The target is an SGNH hydrolase-type esterase domain-containing protein from Eurotiales.

Target sequence: MASPAEAANMLLIASLGSSFAAGPDIPPQIEPKSAMRSGRNYPNLLAIHLDAILTDRTVSGATLLNITTEEQQTFGDTFPTQLSGLPDYTNIVTLTAGGNDLNYIGGIISEACGAEIDPSPLTPSQLEERLGEVLDEIHKRAPRAHVFLVEYLAVLGPDTKPERDIPLTQERIDYHRNVASILQNAYVVAAKARSPWCERVPIHELSQGHALGSKEPWVGSLTSGPLLHPNATGMKVIADILIDRTEKILSSKTLL

Starting binder: MSKALEYLREILERLEENGDNDFKDKVLAYVPNTGRLPKSLEDFEELRDEHPERFEKHFGDFER

The predicted pose of the binder on its target:
């Protein structure tokens, strides 16, 4: 049976995740303000281009558990789990999350200001388990949805220079780049196991030349733009890739 | 090191000295979620409103 959107020839998108999807500090910041969510994040750019109906559930600071099992309390608000009320007729789901589970950006900032950090709170296997549980619950609730597992933009990359771009030694830059690689690898494993309904979007690889210290960064620095987070250009690049992939799916007519 | 990064360091050092690792984690989660480094305790207004006694305990002397 066709969903209401399919009957009306409209595309339904649900977007889940944390700050790398939500877009803190990218104008305009939309309601609820506590989500630190941009009206020009990649989910909104995608939906605007496609004339789609978007349910944007992204919340800065979210963990993978905040999507499935735990309410999130942040900036004075309590958010239900992001999967609450996901309609079974959803056509596309986007997901970017897991960095907060590893203390990825928080670890970089903490060490850059001179604080000691603990090792990652999760093993790679524990991260993979959480990610898999989120993906499987998405599929259970919206079995017809095509799931885009959208990787984090690279924050530290080959052009990032010690002291020039961030007050860390090369060894500590390499450490934090490895945290990002652990996250990226979990995405590779999780999506491969859930083919063909889960498609990984390889943003981490594509963005290596646009990390901190590059000529054209897709992330903000310690002094400008969204602090170690996607900037407007980075969000547009992700959206353009998703638009292209979605339009190819729709034009094939095999996805009725 | 920028003034904002040095300020964050002072905040984290106070929390470590006081042994309040839970509140340290809250601050570390708060900062990246705003997309900005803090420049004063006013930048933590929402965290202060959520935990006013705890905030006063740790930082009450920062703005004397």
């Amino acid at each position: 049976m066709a969903s209401p959107a399919e009957a009306a020839n409209m595309l339904l998108i649900a977007s889940l995740g944390s700050s790398f999807a939500a877009g803190p500090d990218i104008p305009p910041q939309i309601e609820p303000k506590s989500a630190m969510r941009s009206g020009r994040n990649y989910p909104n750019l995608l939906a605007i281009h496609l004339d789609a109906i978007l349910t944007d559930r992204t919340v800065s600071g979210a963990t993978l558990l905040n999507i499935t099992t735990e309410e999130q309390q942040t900036f004075g608000d309590t958010f239900p789990t992001q999967l609450s009320g996901l309609p079974d007729y959803t056509n596309i789901v986007t997901l970017t999350a897991g960095g907060n589970d590893l203390n990825y950006i928080g670890g970089i900032i903490s060490e850059a200001c001179g604080a000691e950090i603990d090792p990652s709170p999760l093993t790679p296997s524990q991260l993979e388990e959480r990610l898999g549980e989120v993906l499987d619950e998405i599929h259970k609730r919206a079995p017809r949805a095509h799931v885009f597992l959208v990787e984090y933009l690279a924050v530290l990359g080959p052009d990032t220079k010690p002291e020039r771009d961030i007050p860390l030694t090369q060894e500590r830059i390499d450490y934090h780049r490895n945290v990002a690689s652990i996250l990226q690898n979990a995405y590779v494993v999780a999506a491969k196991a859930r083919s063909p309904w889960c498609e990984r979007v390889p943003i981490h690889e594509l963005s290596q030349g646009h990390a901190l210290g590059s000529k054209e960064p897709w992330v903000g620095s310690l002094t400008s733009g969204p602090l170690l987070h996607p900037n407007a250009t980075g969000m547009k690049v992700i959206a353009d890739i998703l638009i292209d992939r979605t339009e190819k799916i729709l034009s094939s007519k095999t996805l009725l | 090191m920028s003034k904002a990064l040095e300020y964050l360091r002072e905040i984290l050092e106070r929390l470590e000295e006081n042994g309040d690792n839970d509140f340290k984690d809250k601050v570390l989660a708060y900062v990246p979620n705003t997309g900005r480094l803090p420049k004063s305790l006013e930048d933590f207004e929402e965290l202060r409103d959520e935990h006013p006694e705890r905030f006063e305990k740790h930082f009450g002397d920062f703005e004397r």

All structures and binding effects here are computational predictions, not laboratory measurements.

Do Leu5→Phe and Glu50→Asp together help or harm predicted binding? They harm it greatly, leaving no reliable placement for the binder. In the parent, Leu5 in helix 1 rests against the target's Ala112, Cys113 and Pro167, while Glu50 in helix 3 hydrogen-bonds to the backbone of target Phe75 and Gly76. A ring may be too bulky, or aspartate too short.

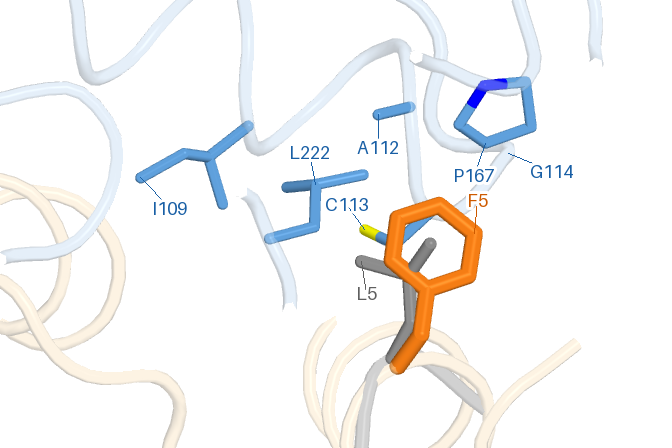
Leu5→Phe overlaid on the parent's pose near target Ala112, Cys113 and Pro167, with the old side chain gray, the new one orange and the target blue. Throughout, dashed lines are the polar contacts of just the one model drawn; the description keeps to bonds found in a majority of the models.

Does Glu46→Val improve or worsen modelled binding? Neither; it looks neutral. Valine in helix 3 touches target Phe75 as glutamate did, suggesting that this contact needs no charge. The binder's Glu50 loses contacts with target Phe75 and Gly76, but the parent stays.

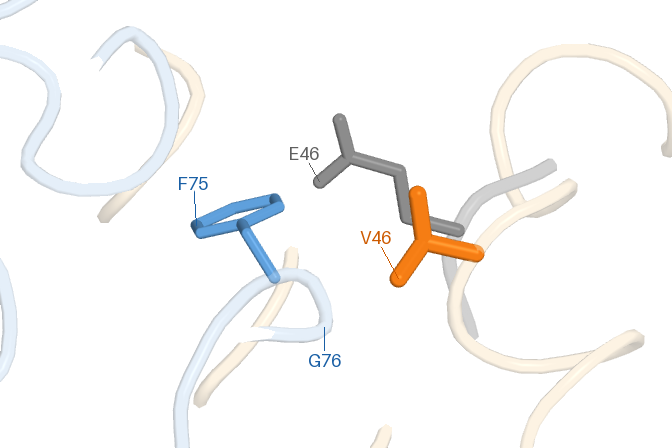
Glu46→Val beside target Phe75 and Gly76.

Are Arg9→Ile and Leu37→Tyr expected to weaken or strengthen the binder's grip? They weaken it sharply, and the pose becomes uncertain. The parent's Arg9, in helix 1, lies against target Cys113, and its loop residue Leu37 against target Leu227. Isoleucine may lack arginine's reach, or tyrosine may crowd a site suited to leucine.

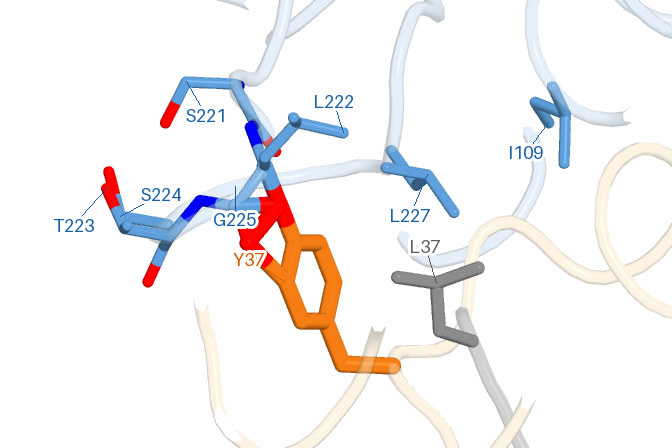
Leu37→Tyr near target Ile109, Leu222 and Leu227.

Do Leu5→Glu and Tyr30→His weaken the predicted interaction? Yes, severely, and no dependable pose emerges. Glutamate brings charge to the largely nonpolar target patch around Ala112, Cys113 and Pro167. Histidine, in helix 2, offers target Phe75 a smaller, more polar ring. Either could be responsible.

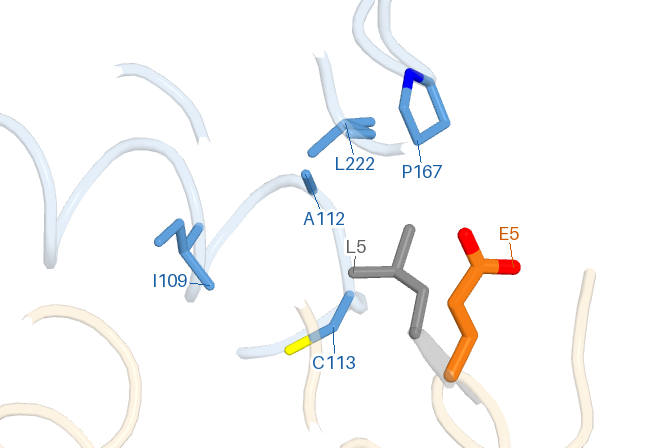
Leu5→Glu overlaid on the parent's pose near target Ala112, Cys113 and Pro167.

Is Glu50→Gln a predicted gain, loss or wash? A loss. Glutamate's backbone hydrogen bonds to target Phe75 and Gly76 disappear, and glutamine only grazes Gly76. The side chains are similar in size, so the carboxylate may matter, although the neutral Glu46→Val design shows that losing Glu50 contacts is not always costly.

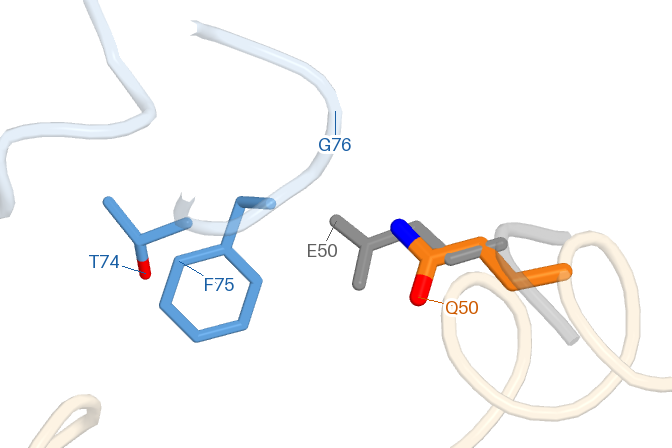
Glu50→Gln beside target Thr74, Phe75 and Gly76.

Do Met1→Phe and Val31→Asn help or harm modelled binding? They harm it badly, and the binder has no convincing position. The parent's terminal Met1 touches target Cys113, and Val31 in helix 2 brushes target Ile109 and Leu227. Those greasy neighbors may disfavor asparagine, or a rigid ring may fit worse than flexible methionine.

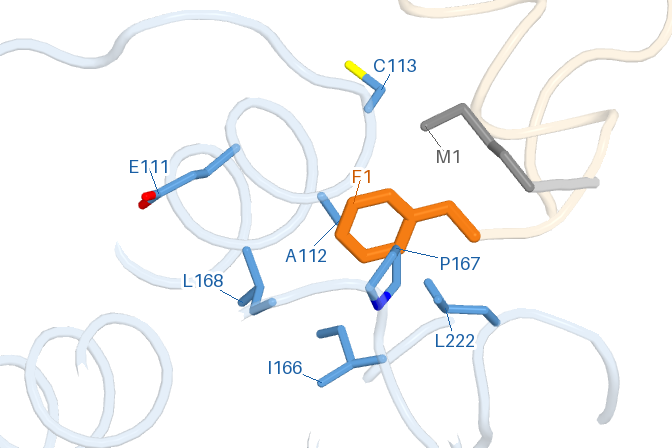
Met1→Phe overlaid on the parent's pose near target Cys113, Ile166 and Pro167.

Does Lys24→Tyr improve or worsen predicted binding? It worsens it greatly, with no trustworthy pose. Lys24 in helix 2 only skims target Glu116. A positive charge may be useful near that acid, but so faint a contact does not explain so large a loss.

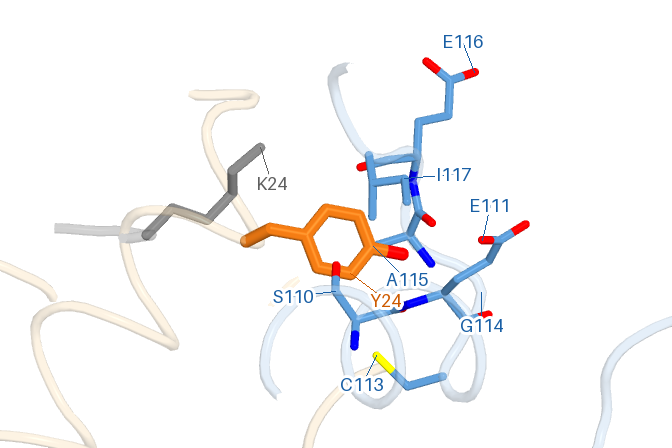
Lys24→Tyr overlaid on the parent's pose near target Ala115 and Glu116.

Do Tyr30→Leu, Leu37→Val and Glu46→Gln weaken or strengthen the computed grip? They weaken it drastically, leaving the placement unresolved. The binder loses an aromatic partner for target Phe75, alters a second contact with that ring, and shortens the side chain meeting target Leu227. Position 46 tolerates valine, so suspicion leans toward the other two substitutions.

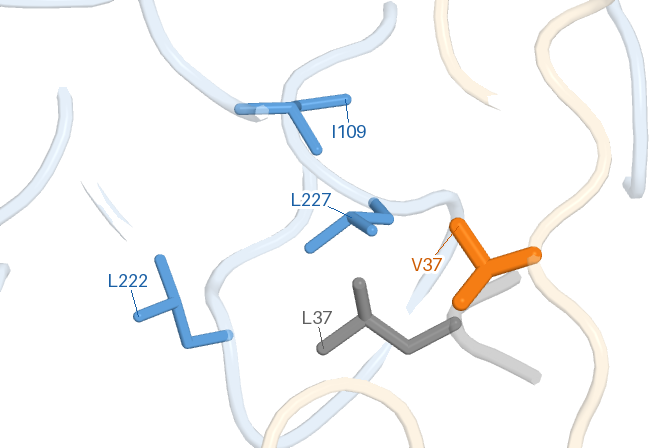
Leu37→Val near target Ile109, Leu222 and Leu227.

Does Pro32→Met weaken the modelled interaction? No, it tightens it greatly, and this design becomes the parent. Methionine in helix 2 keeps proline's contacts with target Ile105 and Ile109 and also reaches His229, to which its backbone hydrogen-bonds. The longer, flexible side chain probably fills this hydrophobic site better, and removing proline's ring frees the backbone. Elsewhere, the binder's Ser2 engages target Leu222, and its Asn33 trades a hydrogen bond with target Gly61 for one with Ser60.

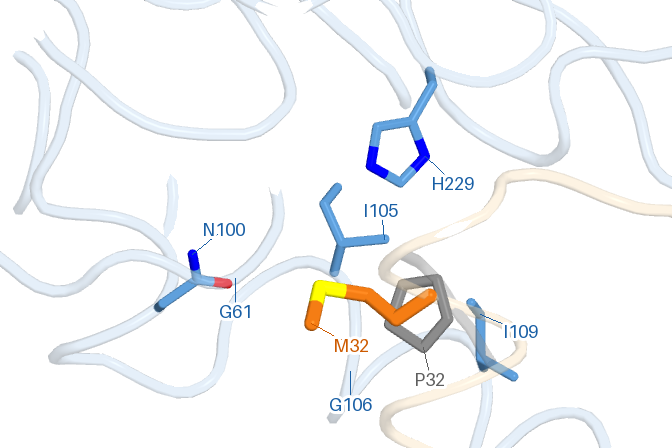
Pro32→Met among target Ile105, Ile109 and His229.

Are Ala29→Gln and Glu46→Leu a predicted gain, loss or wash? A gain, and both carry forward. Position 29 in helix 2, previously without a steady contact, now reaches target Phe75. Leu46 turns from that ring to target Lys33 and Ser34, and the binder's Asn33 adds hydrogen bonds to target Ser60 and Thr74. Broader coverage may explain the benefit, but neither substitution can be credited alone.

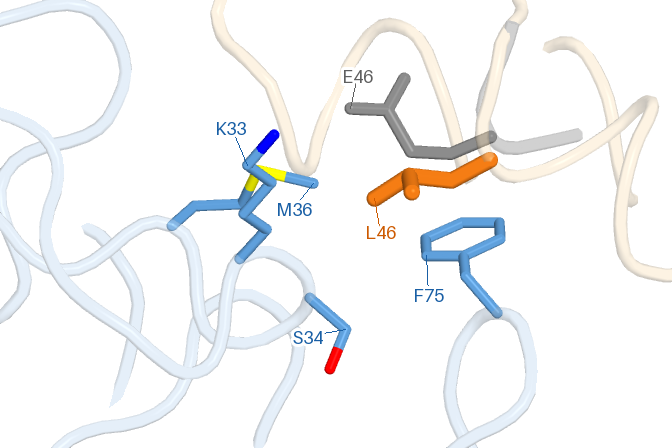
Glu46→Leu near target Lys33, Ser34 and Phe75.

Do Met1→Ala, Asp25→Lys and Gly35→Ala help or harm predicted binding? They help, and all three enter the parent. Positions 1 and 25 previously lack steady contacts; now Ala1 touches target Asp165 and Ile166, and Lys25 in helix 2 forms a salt bridge with target Asp118. Loop residue Ala35 keeps glycine's backbone hydrogen bond to target Leu227 while nestling against Pro24, Pro226, Leu227 and His229. Complementary charge and a well-placed methyl are both plausible contributors.

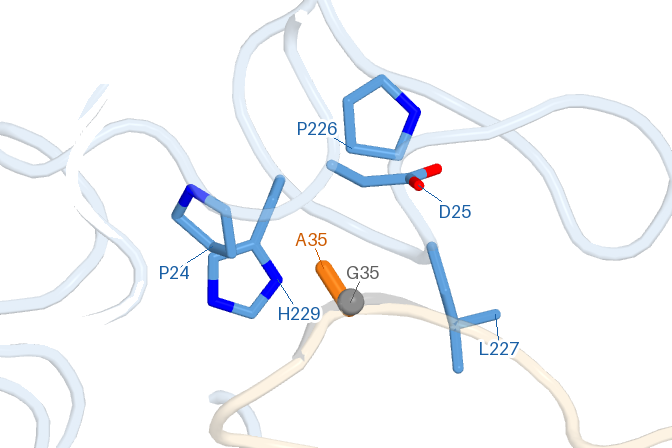
Gly35→Ala among target Pro24, Pro226, Leu227 and His229.

Does Asn33→Gln improve or worsen computed binding? Neither, so asparagine stays. The longer amide in helix 2 preserves the hydrogen bonds to target Ser60 and Thr74 and the contact with Phe75, and also touches Gly61. Either amide apparently serves.

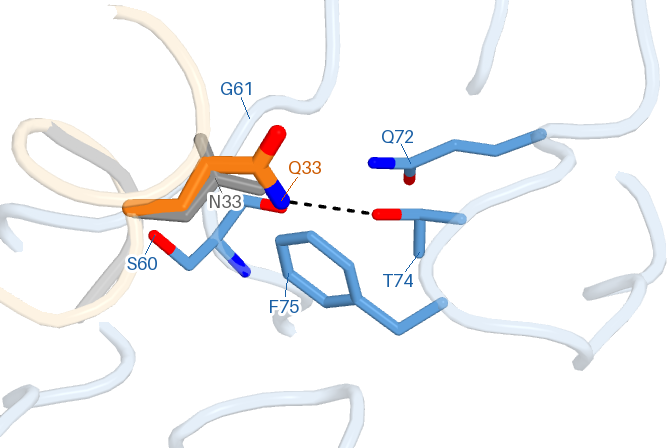
Asn33→Gln near target Ser60, Gly61, Thr74 and Phe75.

Do Ala4→Asp, Leu8→Met and Val31→Met weaken or strengthen the predicted grip? It is essentially unchanged, and the parent stays. Met31 extends beyond target Ile109 to Cys113 and Leu227. In helix 1, however, positions 4 and 8 retain only glancing contact with target Leu222 and Cys113, respectively, and the binder's Lys25 loses its salt bridge. Gains and losses may cancel.

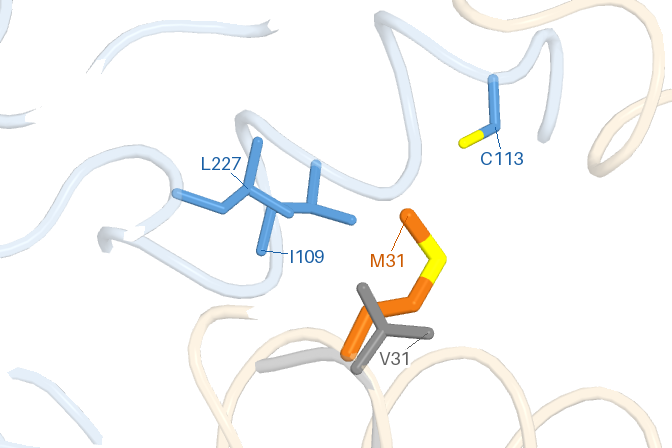
Val31→Met near target Ile109, Cys113 and Leu227.

Do Lys25→Glu and Ala35→Thr weaken the expected interaction? Yes, and neither is kept. Glutamate loses the salt bridge to target Asp118, as like charges should. Threonine keeps alanine's contacts, though the binder's Leu28, Val31 and Met32 each lose one. Charge reversal is a likely cause, but crowding by threonine could also contribute.

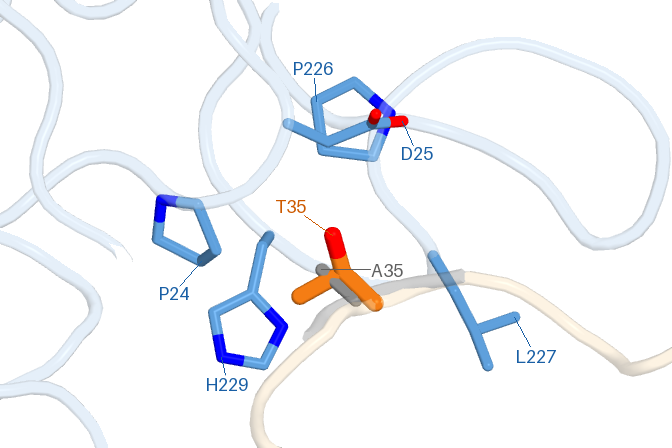
Ala35→Thr among target Pro24, Pro226, Leu227 and His229.

Are Arg9→Ser and Leu37→Phe a modelled gain, loss or wash? A large loss. Serine hydrogen-bonds to the backbone of target Cys113 rather than Ala112 and gives up arginine's packing. Phe37 keeps target Leu227 but loses Leu222. The pose shifts, pulling the binder's Ala4 and Leu5 off that same Leu222 and breaking its Lys25 salt bridge. Either substitution might unseat helix 1.

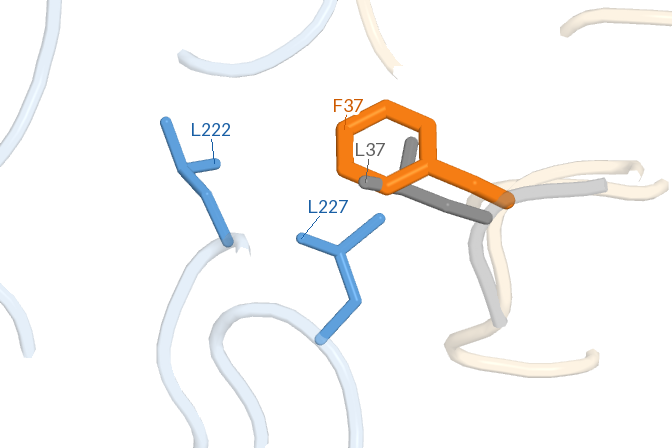
Leu37→Phe beside target Leu222 and Leu227.

Do Leu8→Phe and Leu28→Tyr help or harm predicted binding? They harm it. Phe8 still meets target Cys113. Tyr28 in helix 2 widens leucine's contact with target Ser110 to Gly106 and Ile109 and hydrogen-bonds to the target backbone. Yet the binder's Ala4 and Leu5 lose target Leu222, and its Leu12 loses Cys113, suggesting that the added bulk displaces helix 1.

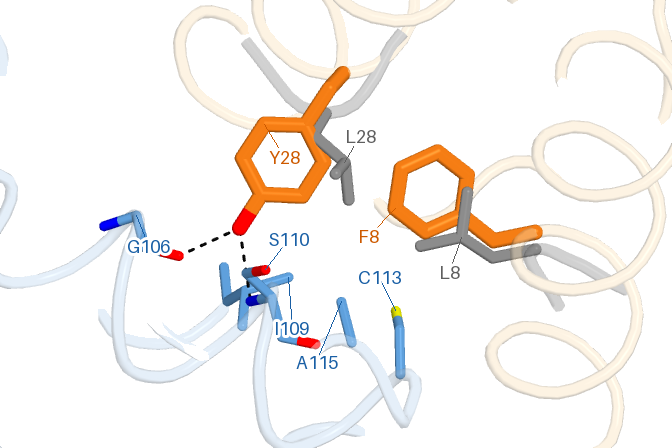
Leu28→Tyr and Leu8→Phe near target Gly106, Ile109, Ser110 and Cys113.

The best design carries Met1→Ala, Asp25→Lys, Ala29→Gln, Pro32→Met, Gly35→Ala and Glu46→Leu. It is predicted to bind far better than the starting binder, with a confidently modelled interface.

Final sequence: ASKALEYLREILERLEENGDNDFKKKVLQYVMNTARLPKSLEDFELLRDEHPERFEKHFGDFER

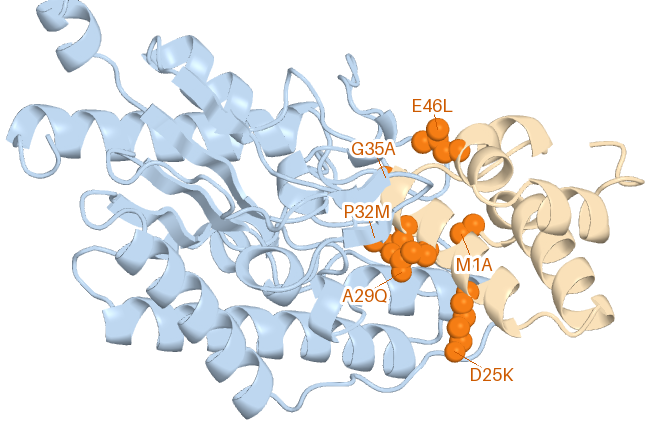
The final complex, with the target pale blue, the binder pale orange and side chains that differ from the start as orange spheres.

The predictions favor a flexible hydrophobic side chain at binder position 32, against target Ile105, Ile109 and His229; methionine there is the only gain traced to a single substitution. They also favor an amide at 33 for target Ser60 and Thr74, and Glu50 beside target Phe75 and Gly76. With less certainty, they favor a small residue at 35 by target Pro226 and Leu227, a positive charge at 25 facing target Asp118, and leucine at 46.

The binder's Leu5, Leu8 and Arg9 around target Cys113, Tyr30 on target Phe75 and Leu37 on target Leu222 and Leu227 look worth preserving, as does Lys24. The predictions discourage polar replacements at binder positions 5 and 31 and new aromatic rings: every design that introduces phenylalanine or tyrosine fares worse, though usually alongside other substitutions.